Fitting a nanobody to the strands of ribosomal protein uL22

A protein surface built from strands and a neighboring helix poses a mixed chemical problem. Here a binder must cover aromatic and aliphatic side chains while accommodating the charges and backbone groups among them. Our target is bacterial uL22, a protein of the large ribosomal subunit, and our binder is a nanobody. All structures and binding changes are computed predictions, not measurements.

Target sequence: MAARAIARFVRLGPRKVGRVLDLIRGKGILEAYQILKFTRRRATKAVENVLKSAVANTRTPGDEPNLYIAETYVGGGPVLKRMRPRAMGRAAIYKRKTCHIYIVVESRKVSARR

Starting nanobody: EVQLVESGGGLVQPGGSLRLSCAASGFTFSIHSMSWVRQAPGKGLEWIGRIHRSGVTIYNPSLESLVTISRDNSKNTLYLQMNSLRAEDTATYYCARGALNYKSYSFLGGLDVWGQGTTVTVSS

Numbering runs sequentially along each chain, with no antibody scheme. The target's strands present Y73, V74, Y102 and V104 alongside the charged R4, R8, E71 and E106. Its G18 and D22 are helical, and R25 lies in a loop. Each trial is compared with the parent sequence, meaning the best design so far.

Trial 1 is Y105F/F107R, in the binder's CDR3 loop, and its predicted effect on binding is negative. In the parent, Y105 rests against target G18, D22 and V74 and pairs its backbone with V74, while F107 covers target Y73, V74 and Y102. The variant cannot be placed reliably. Losing a hydroxyl or bringing charge to a largely nonpolar patch could each be responsible, and neither swap is kept.

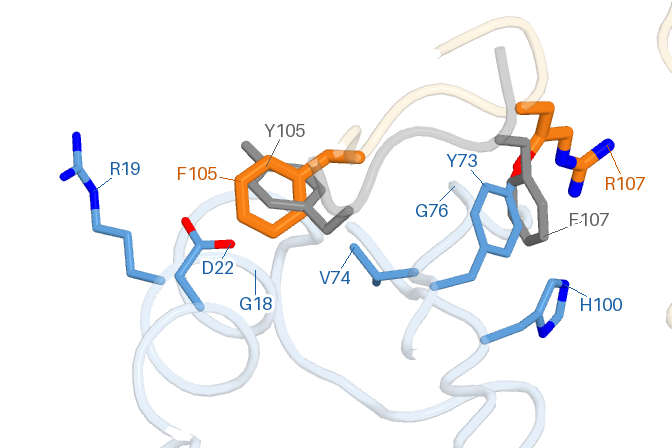
Y105F/F107R near target G18, D22, Y73 and V74, with old side chains gray, new ones orange and target residues blue. The close-ups each come from a single predicted structure, whose polar contacts are dashed; the description keeps to bonds found in a majority of the models.

Trial 2, Y102N in the binder's CDR3, is predicted to strengthen binding. The tyrosine lies against target Y73, whereas asparagine only grazes Y73 and R25. Elsewhere, binder K103 gains a backbone hydrogen bond to target R25, and binder Y105 loses contact with D22. The smaller residue may let the loop settle differently. Y102N enters the parent sequence.

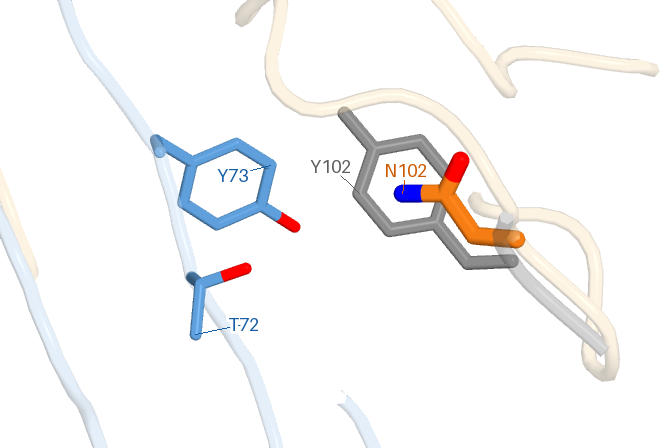
Binder Y102N beside target T72 and Y73.

Trial 3, I58R in CDR2, probably impairs binding severely, according to the model. Isoleucine sits against target Y73, Y102 and V104, and no dependable arrangement emerges for the arginine variant. Burying a charge among these side chains would likely cost favorable interactions with water. The parent keeps I58.

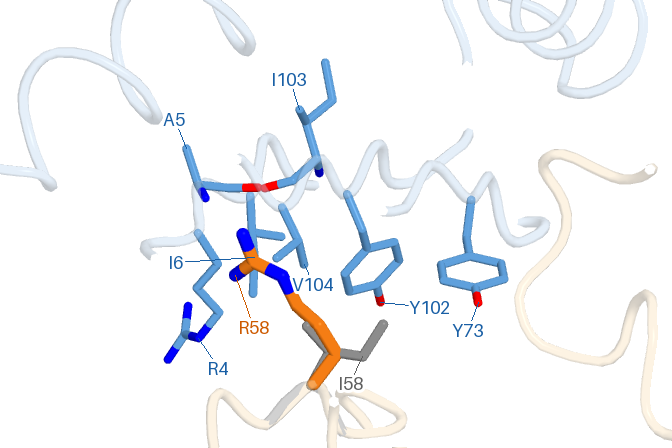
I58R laid onto the parent's pose, near target R4, Y73, Y102 and V104.

Trial 4 is R53A/S104W, and the computed call is that binding is sharply down. R53 in CDR2 forms a hydrogen bond to target Y68 and a salt bridge with E106, neither of which an alanine side chain can supply. S104 in CDR3 skims target R25, T72 and Y73, where tryptophan may not fit. The variant's placement is uncertain, the two causes cannot be separated, and both swaps are dropped.

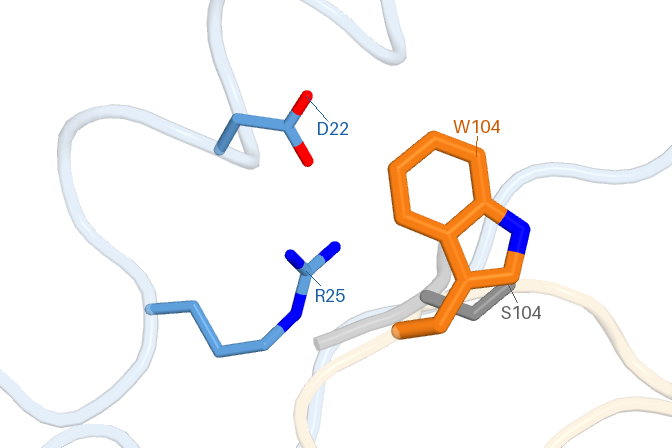
S104W near target D22 and R25.

In trial 5, I58L/F107H is predicted to be beneficial for binding. Leucine retains the contacts with target Y73, Y102 and V104 and also reaches R4. Histidine stays against target Y73 and Y102 but gives up phenylalanine's contact with G75. Target Y102 also gains a contact from framework W47 and a backbone hydrogen bond with binder Y59, while binder H52 leaves target E106. The fit around the tyrosines may improve, though neither swap can take the credit alone. Both are carried forward.

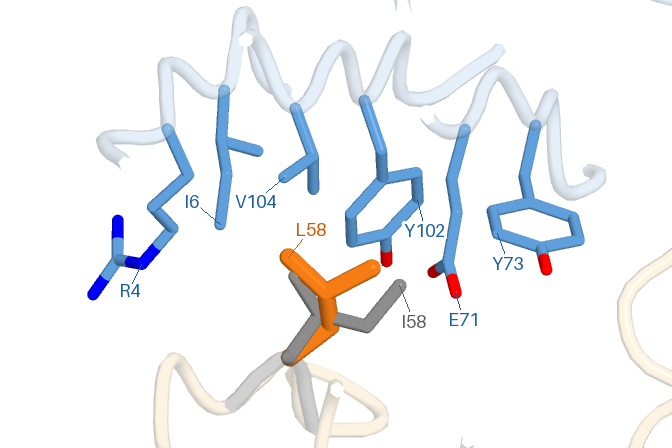
I58L among target R4, Y73, Y102 and V104.

Trial 6 makes S104F/Y105F in CDR3, and the modelled effect on binding is strongly negative. The parent's S104 makes only glancing contact, while Y105 meets target G18 and V74. The model offers no trustworthy geometry for the variant. Crowding at 104 is plausible, but Y105F also features in trial 1, so the missing hydroxyl remains a suspect. The parent stands.

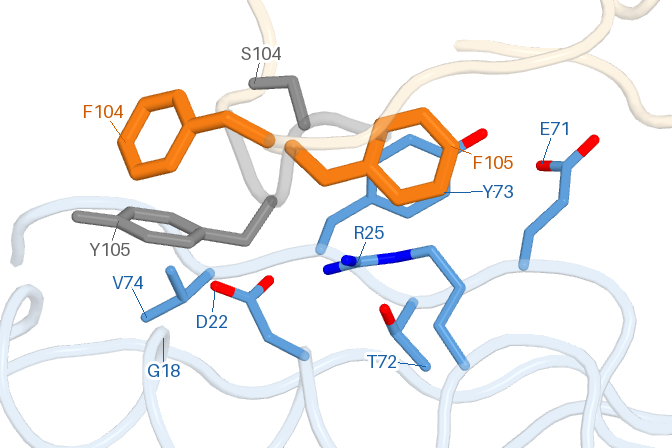
S104F/Y105F near target G18, D22, R25, Y73 and V74.

In trial 7, the computation predicts that Y59Q/Y105E greatly weakens binding. Y59 in CDR2 has a backbone hydrogen bond to target Y102, which glutamine could in principle preserve. Glutamate at 105 removes the ring lying against target G18 and V74 and could bring negative charge near D22. That makes it the likelier culprit, although the variant has no reliable structure to check. Neither swap survives.

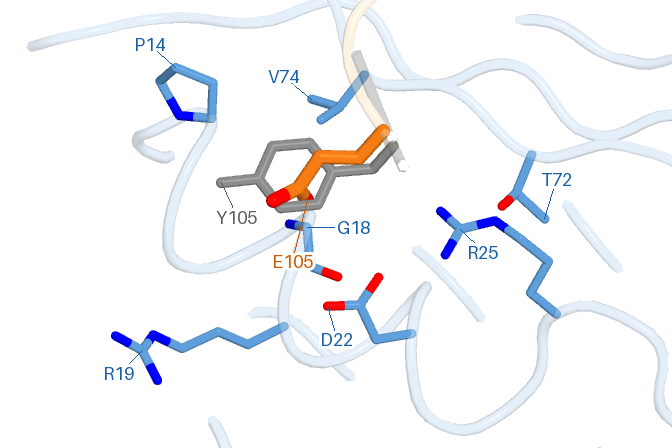
Y105E near target G18, D22, R25 and V74.

Trial 8, S33G/Y59M, probably improves binding, by the model's estimate. In CDR1, glycine gives up serine's hydrogen bond to target E71 and makes no consistent contact. Methionine at 59 preserves the backbone hydrogen bond to target Y102, so that bond needs no aromatic ring on the binder. These contacts do not explain the gain. Both swaps join the parent sequence.

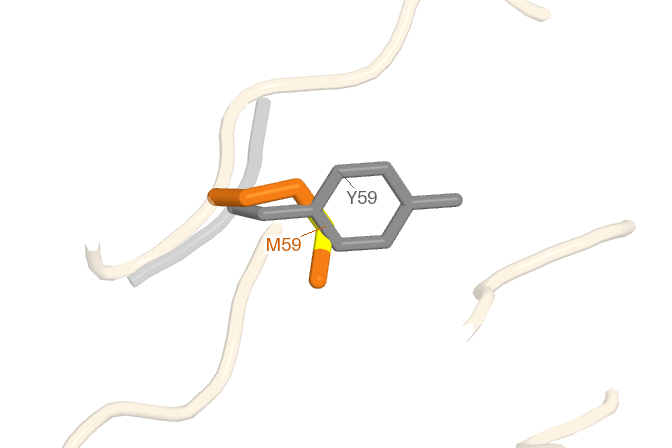
Y59M, with no target residue close enough to be drawn.

For trial 9, V56W/N102W, the call is that predicted binding is far down. V56 in CDR2 nestles against target A2 and R4, and binder N102 brushes target R25 and Y73. With tryptophan at both positions, the model finds no convincing complex. Excess bulk at either is a reasonable guess, and the parent is unchanged.

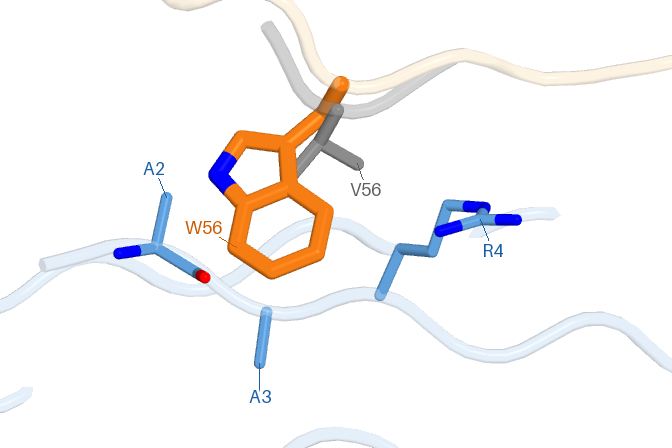
V56W beside target A2, A3 and R4.

Trial 10 is binder N102D alone, and its expected effect on binding is strongly negative. Aspartate is nearly the same size as asparagine, but it carries a charge and lacks the amide's hydrogen bond donor. The variant's position is unresolved, so we can only infer that a carboxylate is poorly accommodated near target Y73 or within the loop. Even a residue in light contact can be chemically demanding. N102 stays.

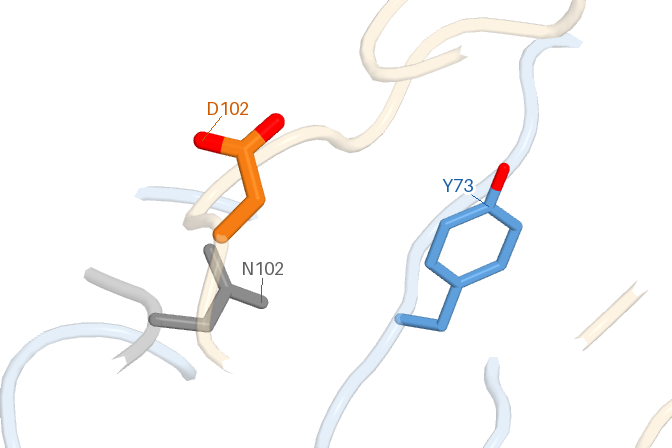
Binder N102D beside target Y73.

Trial 11, T57G/Y105S, is computed to weaken binding substantially. Position 57 in CDR2 keeps its backbone hydrogen bond to target R4. Serine at 105 keeps the backbone pairing with target V74 and adds hydrogen bonds to D22 and R25, but the ring's contacts with G18 and V74 disappear. New polar bonds, which compete with water, may not repay that loss, and glycine may also loosen CDR2. The pair is discarded.

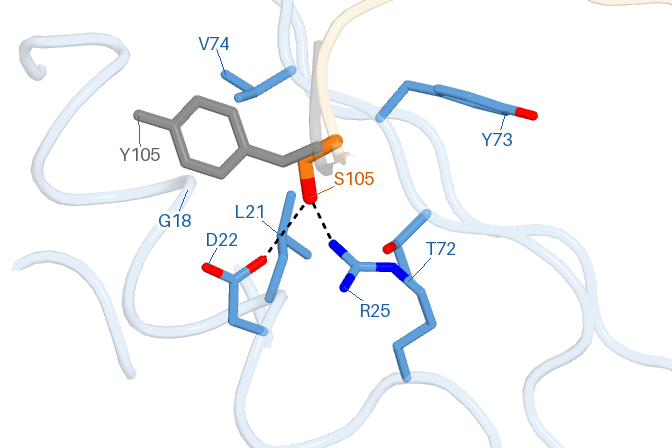
Y105S among target G18, D22, R25 and V74.

In trial 12, G33S/H107V is modelled as beneficial for binding to the target. The restored serine lightly brushes target E71 and Y73. Valine gives up histidine's contact with target Y73, retains Y102, reaches G75 and forms a backbone-to-backbone hydrogen bond with V74. Valine favors extended backbones, which may encourage this pairing, though its contribution is not isolated. Binder R50 loses its salt bridge to target E71, yet the pair becomes part of the parent sequence.

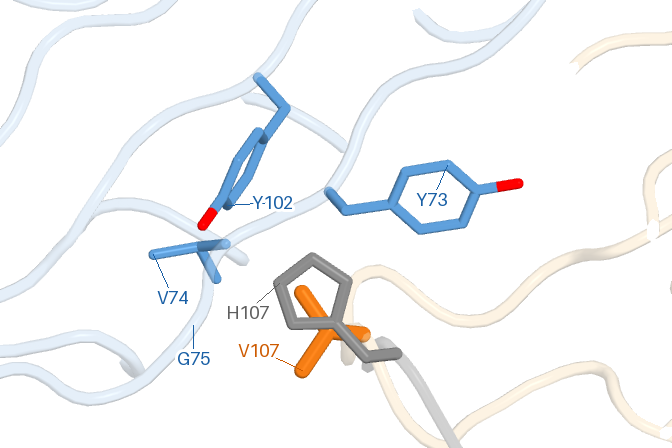
H107V beside target Y73, V74, G75 and Y102.

Trial 13, L58I/V107P, is expected to impair binding severely. Isoleucine keeps target Y73 and Y102 but loses leucine's reach to R4 and V104. Proline contacts target Y73, V74 and G75, but loses Y102 and the backbone bond to V74, consistent with its lack of an amide hydrogen. Binder S33 and R50 regain their bonds to target E71, apparently without compensating. Neither swap is retained.

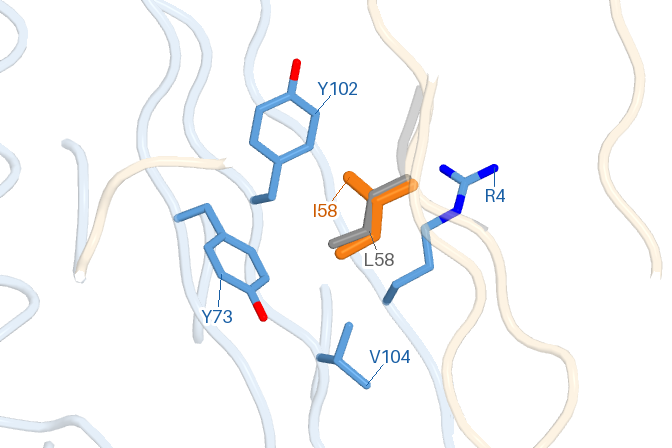
L58I among target R4, Y73, Y102 and V104.

Trial 14 is R50H/N102S, and the model's call is that binding is steeply down. Histidine in CDR2 preserves arginine's contact and hydrogen bond with target Y73 and bonds to E71, as does binder S33. Serine at 102 grazes only target R25. Meanwhile binder V107 shifts onto target Y73, losing G75, Y102 and its backbone bond to V74. This indirect loss may be the cost, and either swap could cause it. The parent stands.

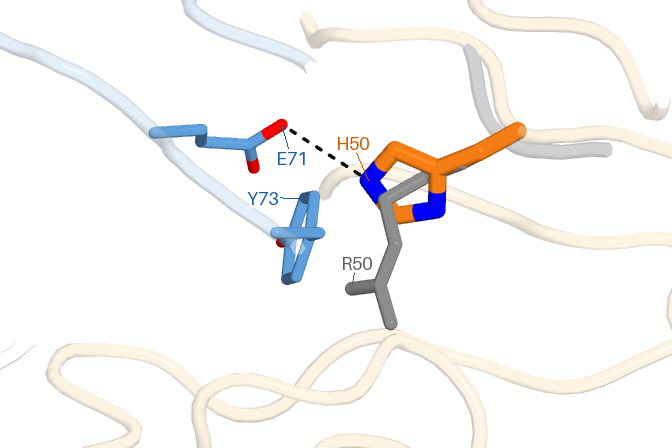
R50H beside target E71 and Y73.

Trial 15 makes V107Y alone, with a strongly negative predicted effect on binding. Tyrosine lies across target Y73, V74 and G75 but loses the Y102 contact and the backbone bond to V74. Binder S33 and R50 again recover their bonds to target E71. Earlier parents accommodate rings at 107, so the likely lesson is that valine's arrangement is worth more here than those polar bonds. V107 stays.

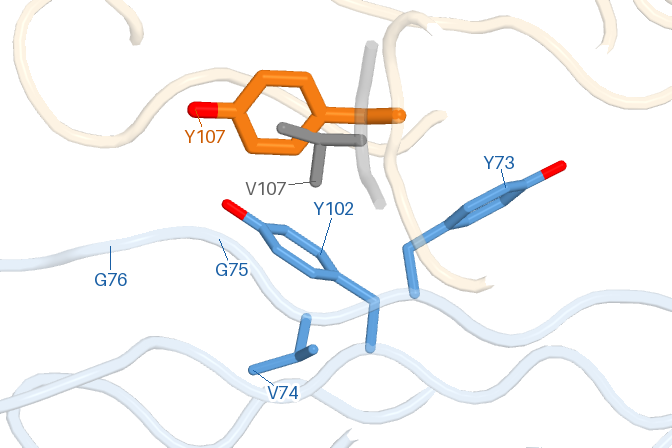
V107Y beside target Y73, V74, G75 and Y102.

Trial 16, R50E/K103R, is predicted to weaken binding greatly. In the parent, R50 leans on and hydrogen bonds to target Y73, and K103 in CDR3 has a backbone hydrogen bond to target R25. No clear binding mode emerges for the variant. Reversing a charge near target E71 seems more disruptive than exchanging lysine for arginine, but the trial cannot separate them. Both are dropped.

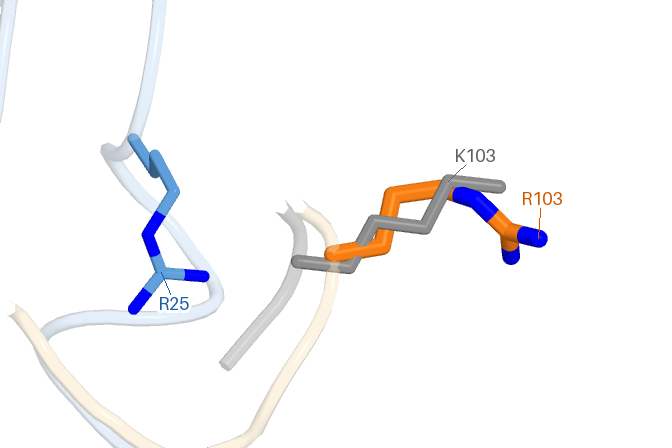
K103R laid onto the parent's pose, near target R25.

The best design comes from trial 12. It carries I58L/Y59M/Y102N/F107V relative to the start and is predicted to bind far better, with a confidently modelled interface.

Final nanobody: EVQLVESGGGLVQPGGSLRLSCAASGFTFSIHSMSWVRQAPGKGLEWIGRIHRSGVTLMNPSLESLVTISRDNSKNTLYLQMNSLRAEDTATYYCARGALNNKSYSVLGGLDVWGQGTTVTVSS

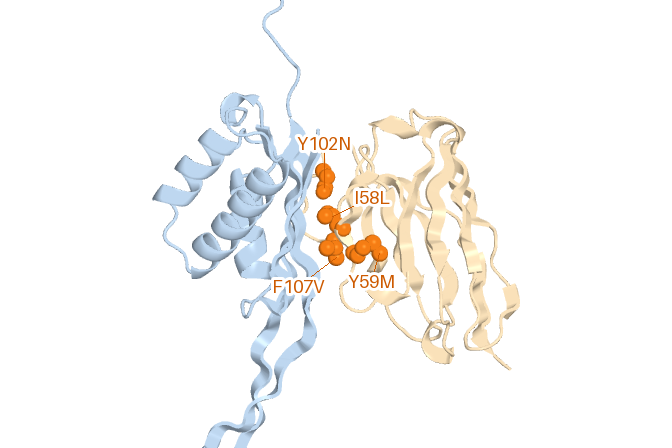
The whole final complex, with the target pale blue, the binder pale orange and side chains that differ from the start as orange spheres.

The predictions favor a binder that combines nonpolar contact with backbone hydrogen bonding. Leucine at 58 covers target Y73, Y102 and V104, with binder W47 alongside. Tyrosine at 105 and valine at 107 both pair with the backbone of target V74, although every swap at 105 has a partner, so the case for tyrosine is less direct. Binder T57, M59 and K103 add further backbone bonds, and neutral asparagine is the preferred residue among those tried at binder position 102.

Around this center, the favored design keeps R50 against target Y73, a compact V56 against target A2 and R4, and salt bridges from R53 to target E106 and from framework E64 to target R8. The predictions argue most directly against arginine at binder position 58, aspartate at 102 and tyrosine at 107. Paired swaps also caution against proline at 107, acids at 50 or 105, and large rings at 56 or 104. Extra side-chain hydrogen bonds appear to be a poor trade when they come at the expense of close nonpolar contact or backbone pairing with target V74.